Scientist: How can a small helical protein grip a surface of strands and loops where exposed hydrophobic side chains sit beside charged ones? Covering the first is favorable, but burying the second without a partner is costly. The target is a META domain protein from Nereida, and the binder has 79 residues.

Target: MCGGFYVCGAHKDMNCRHLPPNVSAVRCLHENRLPFVLCASLAACAANETITAYGAGDRVWRVSEINGAAFDAAATISFAAAGTVTGTAPCNTFTARQMAPYPWIELGPIAATKRACPDLAQETTFFETLSAVNTADVLGGTMILTAITDGETTAQMVLEAR

Starting binder: SEEEEELIRESLELVEKIEKASPEEAVELMRQFIRKRKKFHKHASKESAKKLLRIMTKLHKVLFKRGLKELYVEVMAEQ

Backbone model:
Amino acid sequence: MCGGFYVCGAHKDMNCRHLPPNVSAVRCLHENRLPFVLCASLAACAANETITAYGAGDRVWRVSEINGAAFDAAATISFAAAGTVTGTAPCNTFTARQMAPYPWIELGPIAATKRACPDLAQETTFFETLSAVNTADVLGGTMILTAITDGETTAQMVLEAR
Amino acid sequence: SEEEEELIRESLELVEKIEKASPEEAVELMRQFIRKRKKFHKHASKESAKKLLRIMTKLHKVLFKRGLKELYVEVMAEQ
């Protein structure tokens, strides 16, 4: 819907308010106020613009490397539901919110189960890295999640689609 | 392949131009980068995809440094 245009329900439509269907806020509506604002920020359609909509949402992503080293424990991430990240770390399952528009990543607190297993140290590395990343790059069946701090890469995770 | 290497080289050149461009000039350069990324999906080996992903990460560093993150989101949303 929001691929760079603002439509209420349909391209250039003005439908509106009470009506649930497709009410996009564009109401230019509002008649005289353009910025409608923005609050709306129109980017309000961000759900279509998160990483889910940019090649990540229909696949499960297996972690293959963290910080340049092979990651031998099992970890997967799913972005199938816009606004949410779920997955399986080496010992635990987890979920977090992720509402930033692609290519940006801003995970909310990670909620995970509390199992211990032999790979717990690798799980700690996985969660520390995942909590730090702030940008993603997806191309074909490869994804890179990167933490950029003060202009430098401070952590990175490579994933391959399964 | 030779085509993949050319796309990689051209993509890196675009990032370097975006780093120096005014915000207005940067919009068209961003559009060009996105178009090359789309072409790459159709023709890429895994090894070439990783090279382009590293160039995309360089672009993200430039966007952070220049305060262009939101502009890039808008350009991405056009396509």

Colleague: Every structure and outcome here is computed rather than measured. The binder's second, third and fourth helices face the site. Replacements are always in the binder, and the residues they touch are the target's.

Scientist: What does F40Y+L52F+K61R+V73H do? Phe40 and Leu52 rest on target Leu139, Lys61 contacts Ile148 and hydrogen-bonds to Thr153, and Val73 touches Pro101.

Colleague: This candidate is far inferior to the start by the score. The binder shifts: Arg61 trades target Thr153 for the Gly151 backbone, His73 bonds to Glu49 and the Tyr102 backbone, and binder Thr57 loses its bond to Asp137. The larger side chains may displace the helices, but no single one can be blamed.

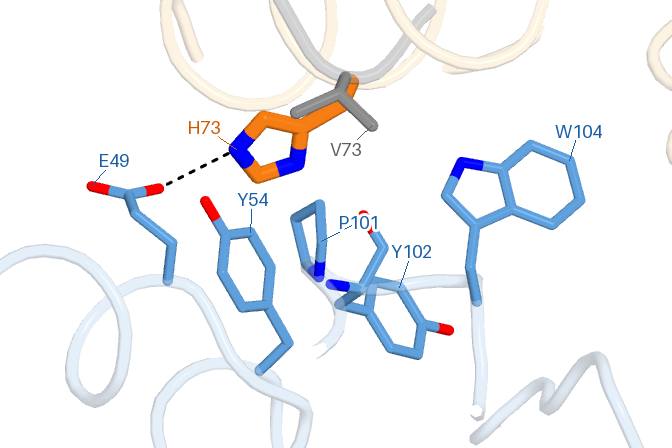
V73H near target Glu49, Pro101 and Tyr102, with the old side chain gray, the new one orange and target residues blue. Throughout, dashed lines are the polar contacts of just the one model drawn; the text goes by what most predictions agree on, which may be fewer bonds.

Scientist: And R37K+H60N? Arg37, in helix 2, bonds to target Tyr102 and the Val138 backbone. His60, in helix 3, lies against Pro103 and Trp104 and bonds to Thr135 and Asp137.

Colleague: The score is about level, so the start remains the running best. In a shifted pose, Lys37 only grazes the target, while Asn60 keeps Trp104, Thr135 and the bond to Asp137. The lost hydrogen bonds seem dispensable.

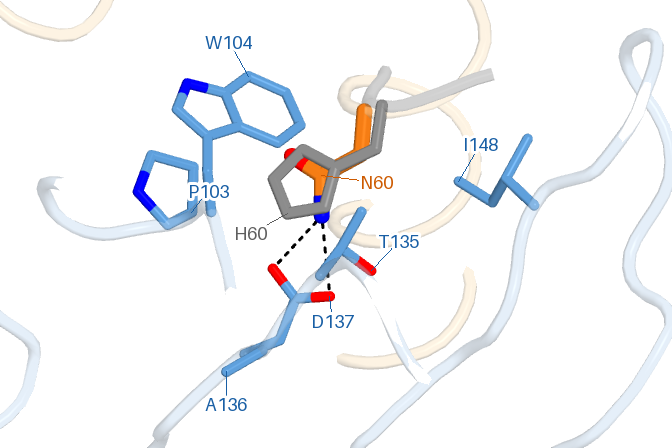
H60N beside target Trp104, Thr135 and Asp137.

Scientist: What about A49D+L63V+K69M+Y72F? Ala49 brushes target Leu139, Leu63 and Lys69 lean on Trp104, and Tyr72 covers Pro103. Lys69 also bonds to Trp104 through its backbone.

Colleague: That is expected to hurt badly. The pose moves, Val63 falls short of the target, and Met69 lacks the backbone bond, though Phe72 still covers Pro103. Asp49 puts a charge against hydrophobic Leu139. Either that or the looser hold on Trp104 could be costly.

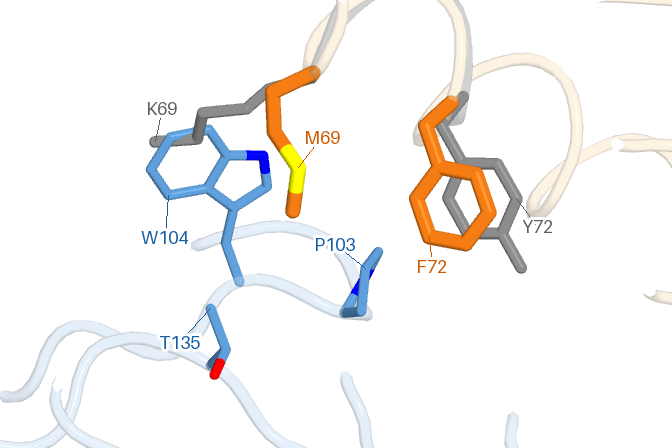
K69M and Y72F near target Pro103 and Trp104.

Scientist: How does A49Q+K69P fare, changing the same residues beside target Leu139 and Trp104?

Colleague: By the score, it is far inferior. Gln49 gains a bond to target Thr142, but the binder shifts and both Pro69 and His60 leave Trp104. Proline restricts the backbone and has no amide hydrogen, which may disrupt this part of helix 4.

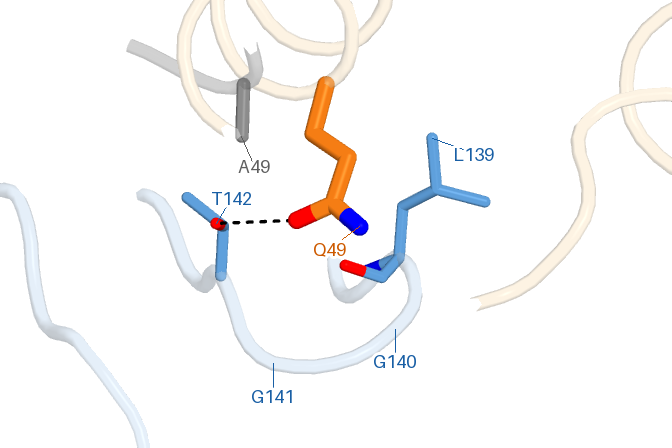
A49Q beside target Leu139 and Thr142.

Scientist: Consider V73P+A77R, both in helix 4. Val73 sits on target Pro101, and Ala77 hardly reaches Glu49 and Tyr54.

Colleague: Little change is expected, and the start stays. Pro73 touches both Pro101 and Trp104, and Arg77 forms a salt bridge with target Glu49. An exposed ion pair competes with water, so it may add little.

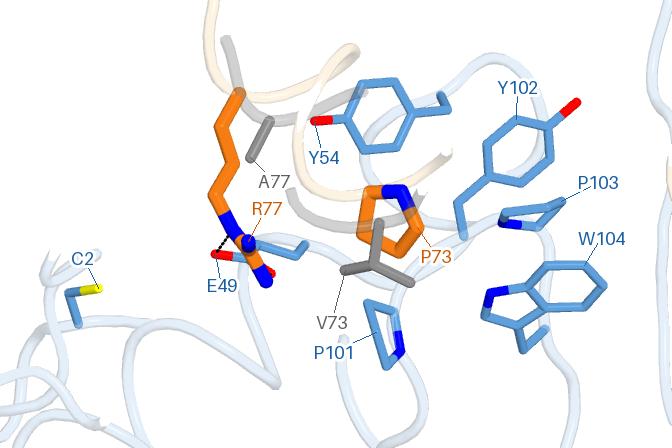
V73P and A77R near target Glu49, Pro101 and Trp104.

Scientist: What happens with F40Y+A49N+Y72F+A77F? The first two positions border target Leu139, Tyr72 lies on Pro103, and Ala77 skims Glu49 and Tyr54.

Colleague: The set is expected to hurt severely. No reliable binding arrangement emerges, so there are no contacts to explain why.

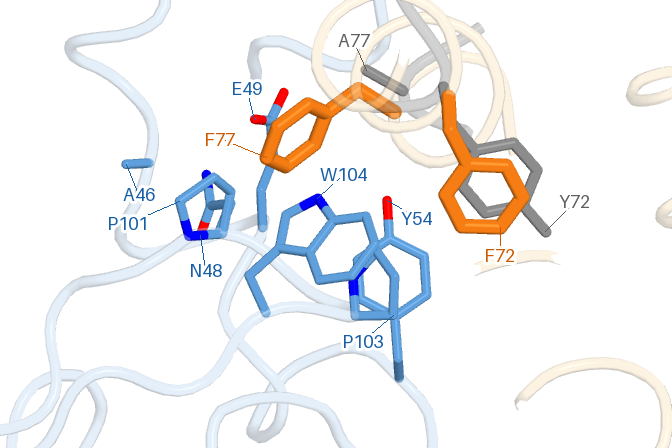
A77F and Y72F, laid onto the earlier design's pose, near target Glu49, Tyr54 and Pro103.

Scientist: And R37K+H41E+R54K+T57V? Arg37 bonds to target Tyr102 and Val138, His41 grazes Gly140, and Arg54 has no lasting contact. Thr57 bonds to Asp137 and rests on Thr146.

Colleague: This candidate is superior by the score and becomes the running best, carrying all four replacements forward. Lys37 keeps the bond to the Val138 backbone, Glu41 settles against Leu139, and Lys54 stays free. Val57 touches the target's strands only lightly, so Thr57's hydrogen bond appears unnecessary. The extra cover on Leu139 may contribute, but the contacts don't single out a cause.

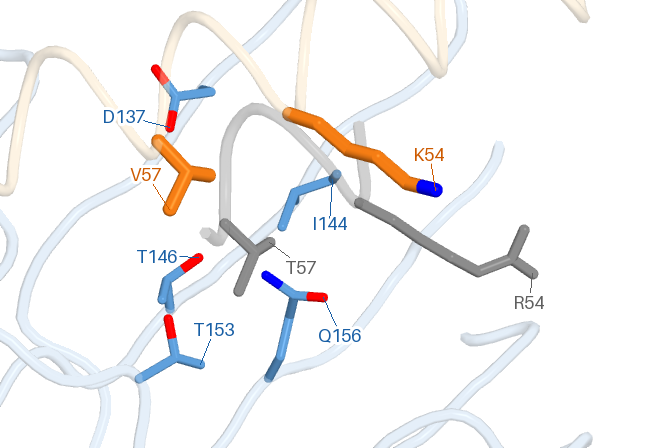
T57V and R54K near target Asp137, Thr146 and Gln156.

Scientist: What does F64S do alone? Phe64, in helix 3, contacts target Trp104 and Ile148.

Colleague: It is expected to hurt. Ser64 reaches neither, and hydrogen bonds from binder His60 to Thr135 and from Lys69 to Trp104 also disappear. A large nonpolar side chain here probably both covers that patch and steadies its neighbors.

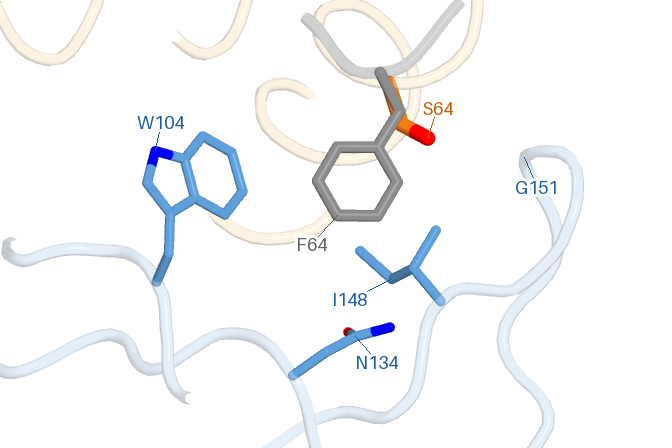
F64S near target Trp104 and Ile148.

Scientist: How about L52F+Y72H+A77M+E78R? Leu52 touches target Leu139, Tyr72 touches Pro103, Ala77 is at the fringe near Tyr54, and Glu78 has no stable partner.

Colleague: The result is far inferior by the score. Phe52 and His72 keep those contacts, Met77 reaches target Glu49, and Arg78 remains free. However, binder His60 leaves Thr135 and Leu63 leaves Trp104. Those indirect losses may matter, though their source is unclear.

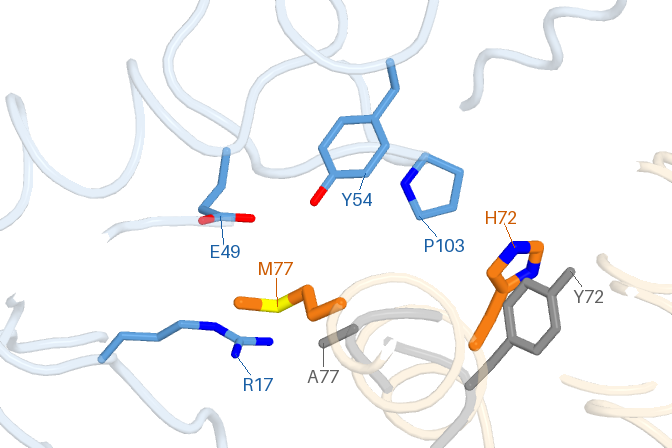
A77M and Y72H near target Glu49, Tyr54 and Pro103, with the old binder laid onto the new pose.

Scientist: What of K37A+F40Y? Lys37 bonds to the target's Val138 backbone, and Phe40 rests on Leu139.

Colleague: They score about even with the running best, which stays. Ala37 and Tyr40 each just brush Leu139, suggesting these helix 2 contacts are secondary. F40Y alone is thus an unlikely explanation for the earlier large drops.

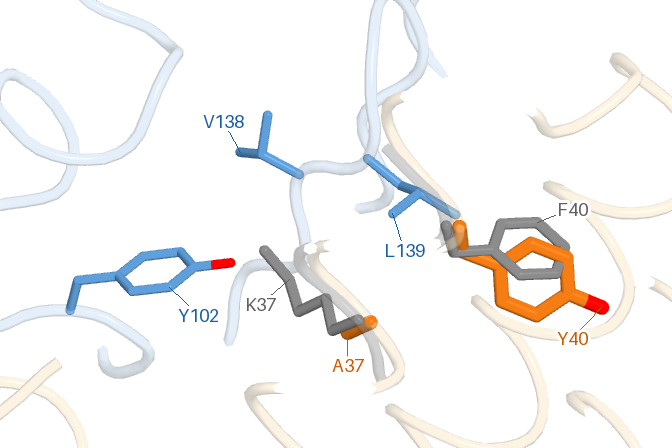
K37A and F40Y near target Val138 and Leu139.

Scientist: And L53K+F64Y? Leu53, in helix 3, nestles among target Asp137, Leu139, Thr142 and Ile144, while Phe64 covers Trp104 and Ile148.

Colleague: Expect that to hurt greatly, as the prediction finds no trustworthy pose. Burying a lysine's charge against Leu139 and Ile144 is a plausible cause, but Tyr64's added hydroxyl could share the blame.

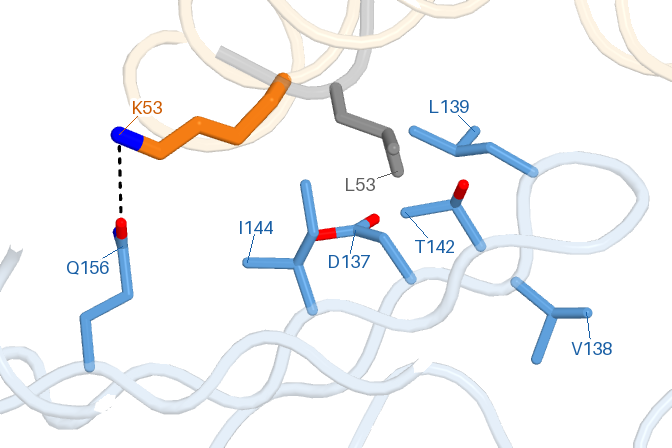
L53K among target Asp137, Leu139, Thr142 and Ile144.

Scientist: What does M56T do? Met56, in helix 3, lies against target Asp137.

Colleague: It is expected to help, and joins the running best. Thr56 keeps the contact and adds a hydrogen bond, offering the carboxylate a donor that methionine lacks, which probably explains the gain. Nearby, binder Lys37 switches from the Val138 backbone to a salt bridge with Asp137, while His60 gives up its bond to Asp137. Binder Lys50 also pairs with target Glu65.

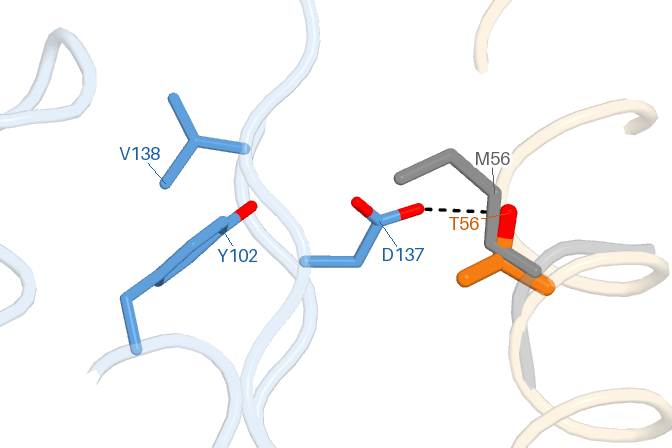
M56T beside target Asp137 and Val138.

Scientist: In that setting, what about H60N alone? His60 touches target Pro103 and Trp104 and bonds to Thr135.

Colleague: It is essentially tied by the score, so His60 stays. Asn60 loses Pro103, still touches Trp104 and Thr135, and bonds to Asp137, while binder Lys37 loses its salt bridge. One polar arrangement seems to substitute for another.

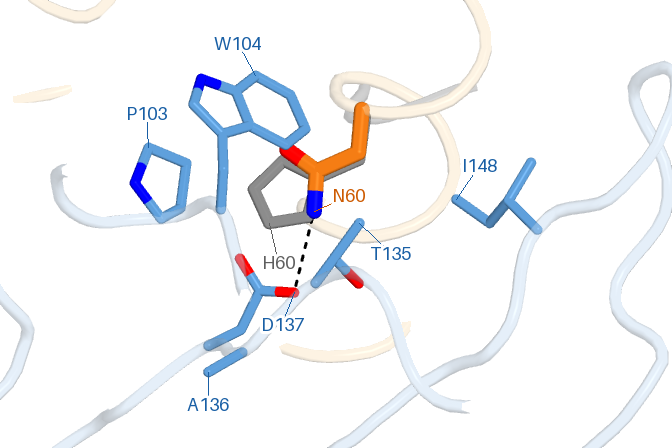
H60N near target Pro103, Thr135 and Asp137.

Scientist: And K36V+F64M? Lys36, in helix 2, makes no persistent contact, and Phe64 now touches target Trp104, Asn134 and Ile148.

Colleague: The pair is superior by the score, and both enter the running best. Met64 keeps Trp104 and Ile148, so an aromatic ring appears unnecessary there. Binder Glu41, Lys46 and Lys61 add contacts with target Gly140, Glu160 and Gly151, respectively. Flexible methionine may let the helices settle, though Val36, still off the interface, could contribute indirectly.

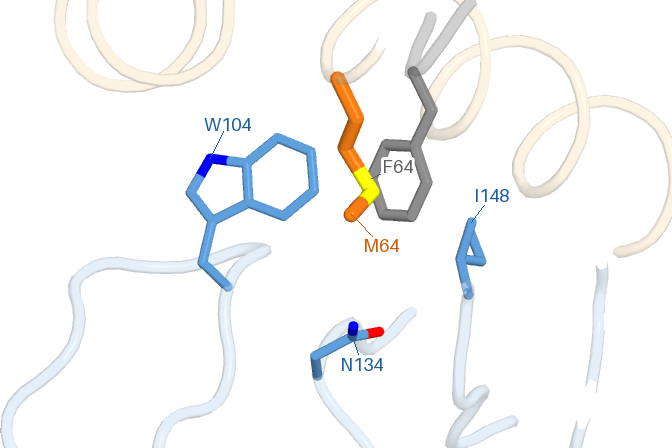
F64M near target Trp104, Asn134 and Ile148.

Scientist: What about E24D? Glu24, in helix 2, has no steady partner on the target.

Colleague: No real difference is expected, and Glu24 stays. Asp24 has no partner either, and it preserves the charge.

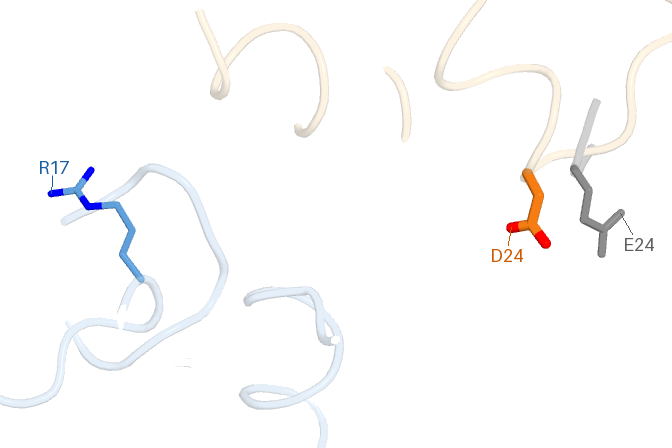
E24D with target Arg17.

Scientist: How does H60N fare with Met64 nearby? His60 still contacts target Pro103, Trp104 and Thr135.

Colleague: Again the score hardly moves, and the running best is unchanged. Asn60 bonds to target Asp137 instead of Thr135, and binder Lys37 loses its salt bridge, so the same trade probably applies.

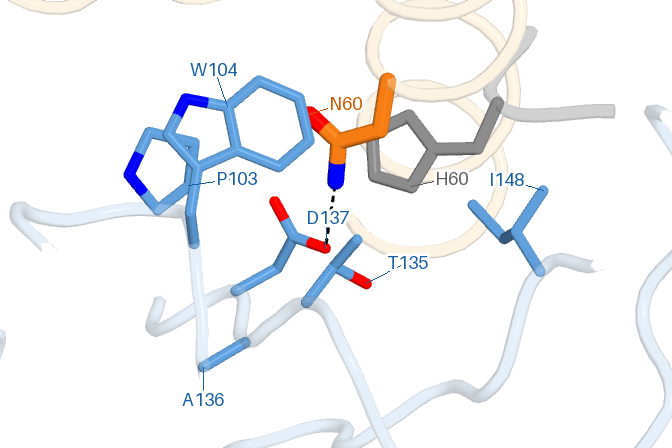
H60N beside target Trp104, Thr135 and Asp137.

Scientist: And A49V+K69L+E74Y+E78V? Ala49 now rests on target Leu139, Lys69 has its packing and backbone bond with Trp104, and neither glutamate holds the target.

Colleague: This candidate is inferior by the score and is set aside. Val49 and Leu69 keep their packing, but the backbone bond goes, the pose shifts, and binder Glu41 leaves Leu139 and Gly140. Tyr74 and Val78 find no partners, so their added hydrophobic surface likely brings nothing to the interface.

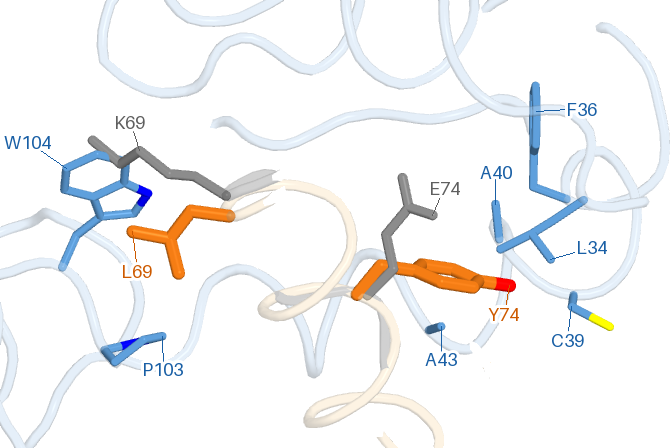
E74Y and K69L with target Phe36, Pro103 and Trp104, the old binder laid onto the new pose.

Scientist: Which design is best overall?

Colleague: The one carrying K36V+R37K+H41E+R54K+M56T+T57V+F64M. It is far superior to the start by the score, and its predicted interface is confident.

Its sequence: SEEEEELIRESLELVEKIEKASPEEAVELMRQFIRVKKKFEKHASKESAKKLLKITVKLHKVLMKRGLKELYVEVMAEQ

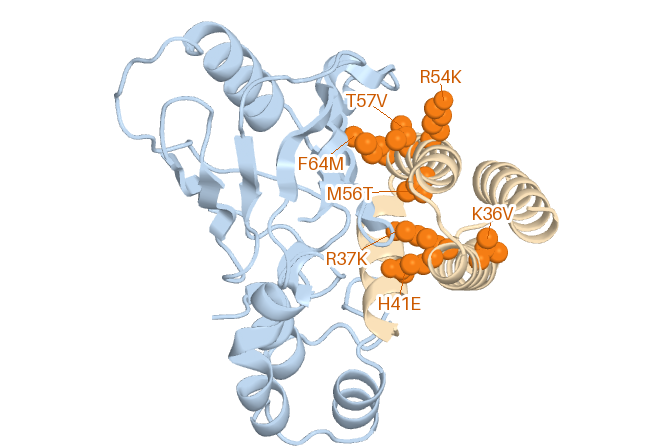
The whole final complex, with the target pale blue, the binder pale orange and side chains that differ from the start as orange spheres.

Scientist: What does this target want from a binder?

Colleague: The predictions favor two hydrophobic contact areas with polar partners between them. At target Leu139 and Ile144, binder Leu53 is central, flanked on Leu139 by Phe40, Glu41, Ala49 and Leu52. At target Trp104, they favor Leu63, Lys69 with its backbone bond, and a sizeable nonpolar residue at 64, methionine or phenylalanine, that also reaches Ile148. Binder Tyr72, Val73 and Met76 cover the target's loop from Pro101 to Pro103.

Between these areas, target Asp137 is best met by a small hydrogen-bond donor, threonine, at binder position 56. Position 60 accepts histidine or asparagine, 57 accepts valine, and 37 appears tolerant.

The clearest thing to avoid is a small polar residue at 64. The predictions also argue against lysine at 53, larger residues at 49 or 52, and replacing Lys69 or Tyr72, although those changes appear only in combinations, so their individual costs remain uncertain.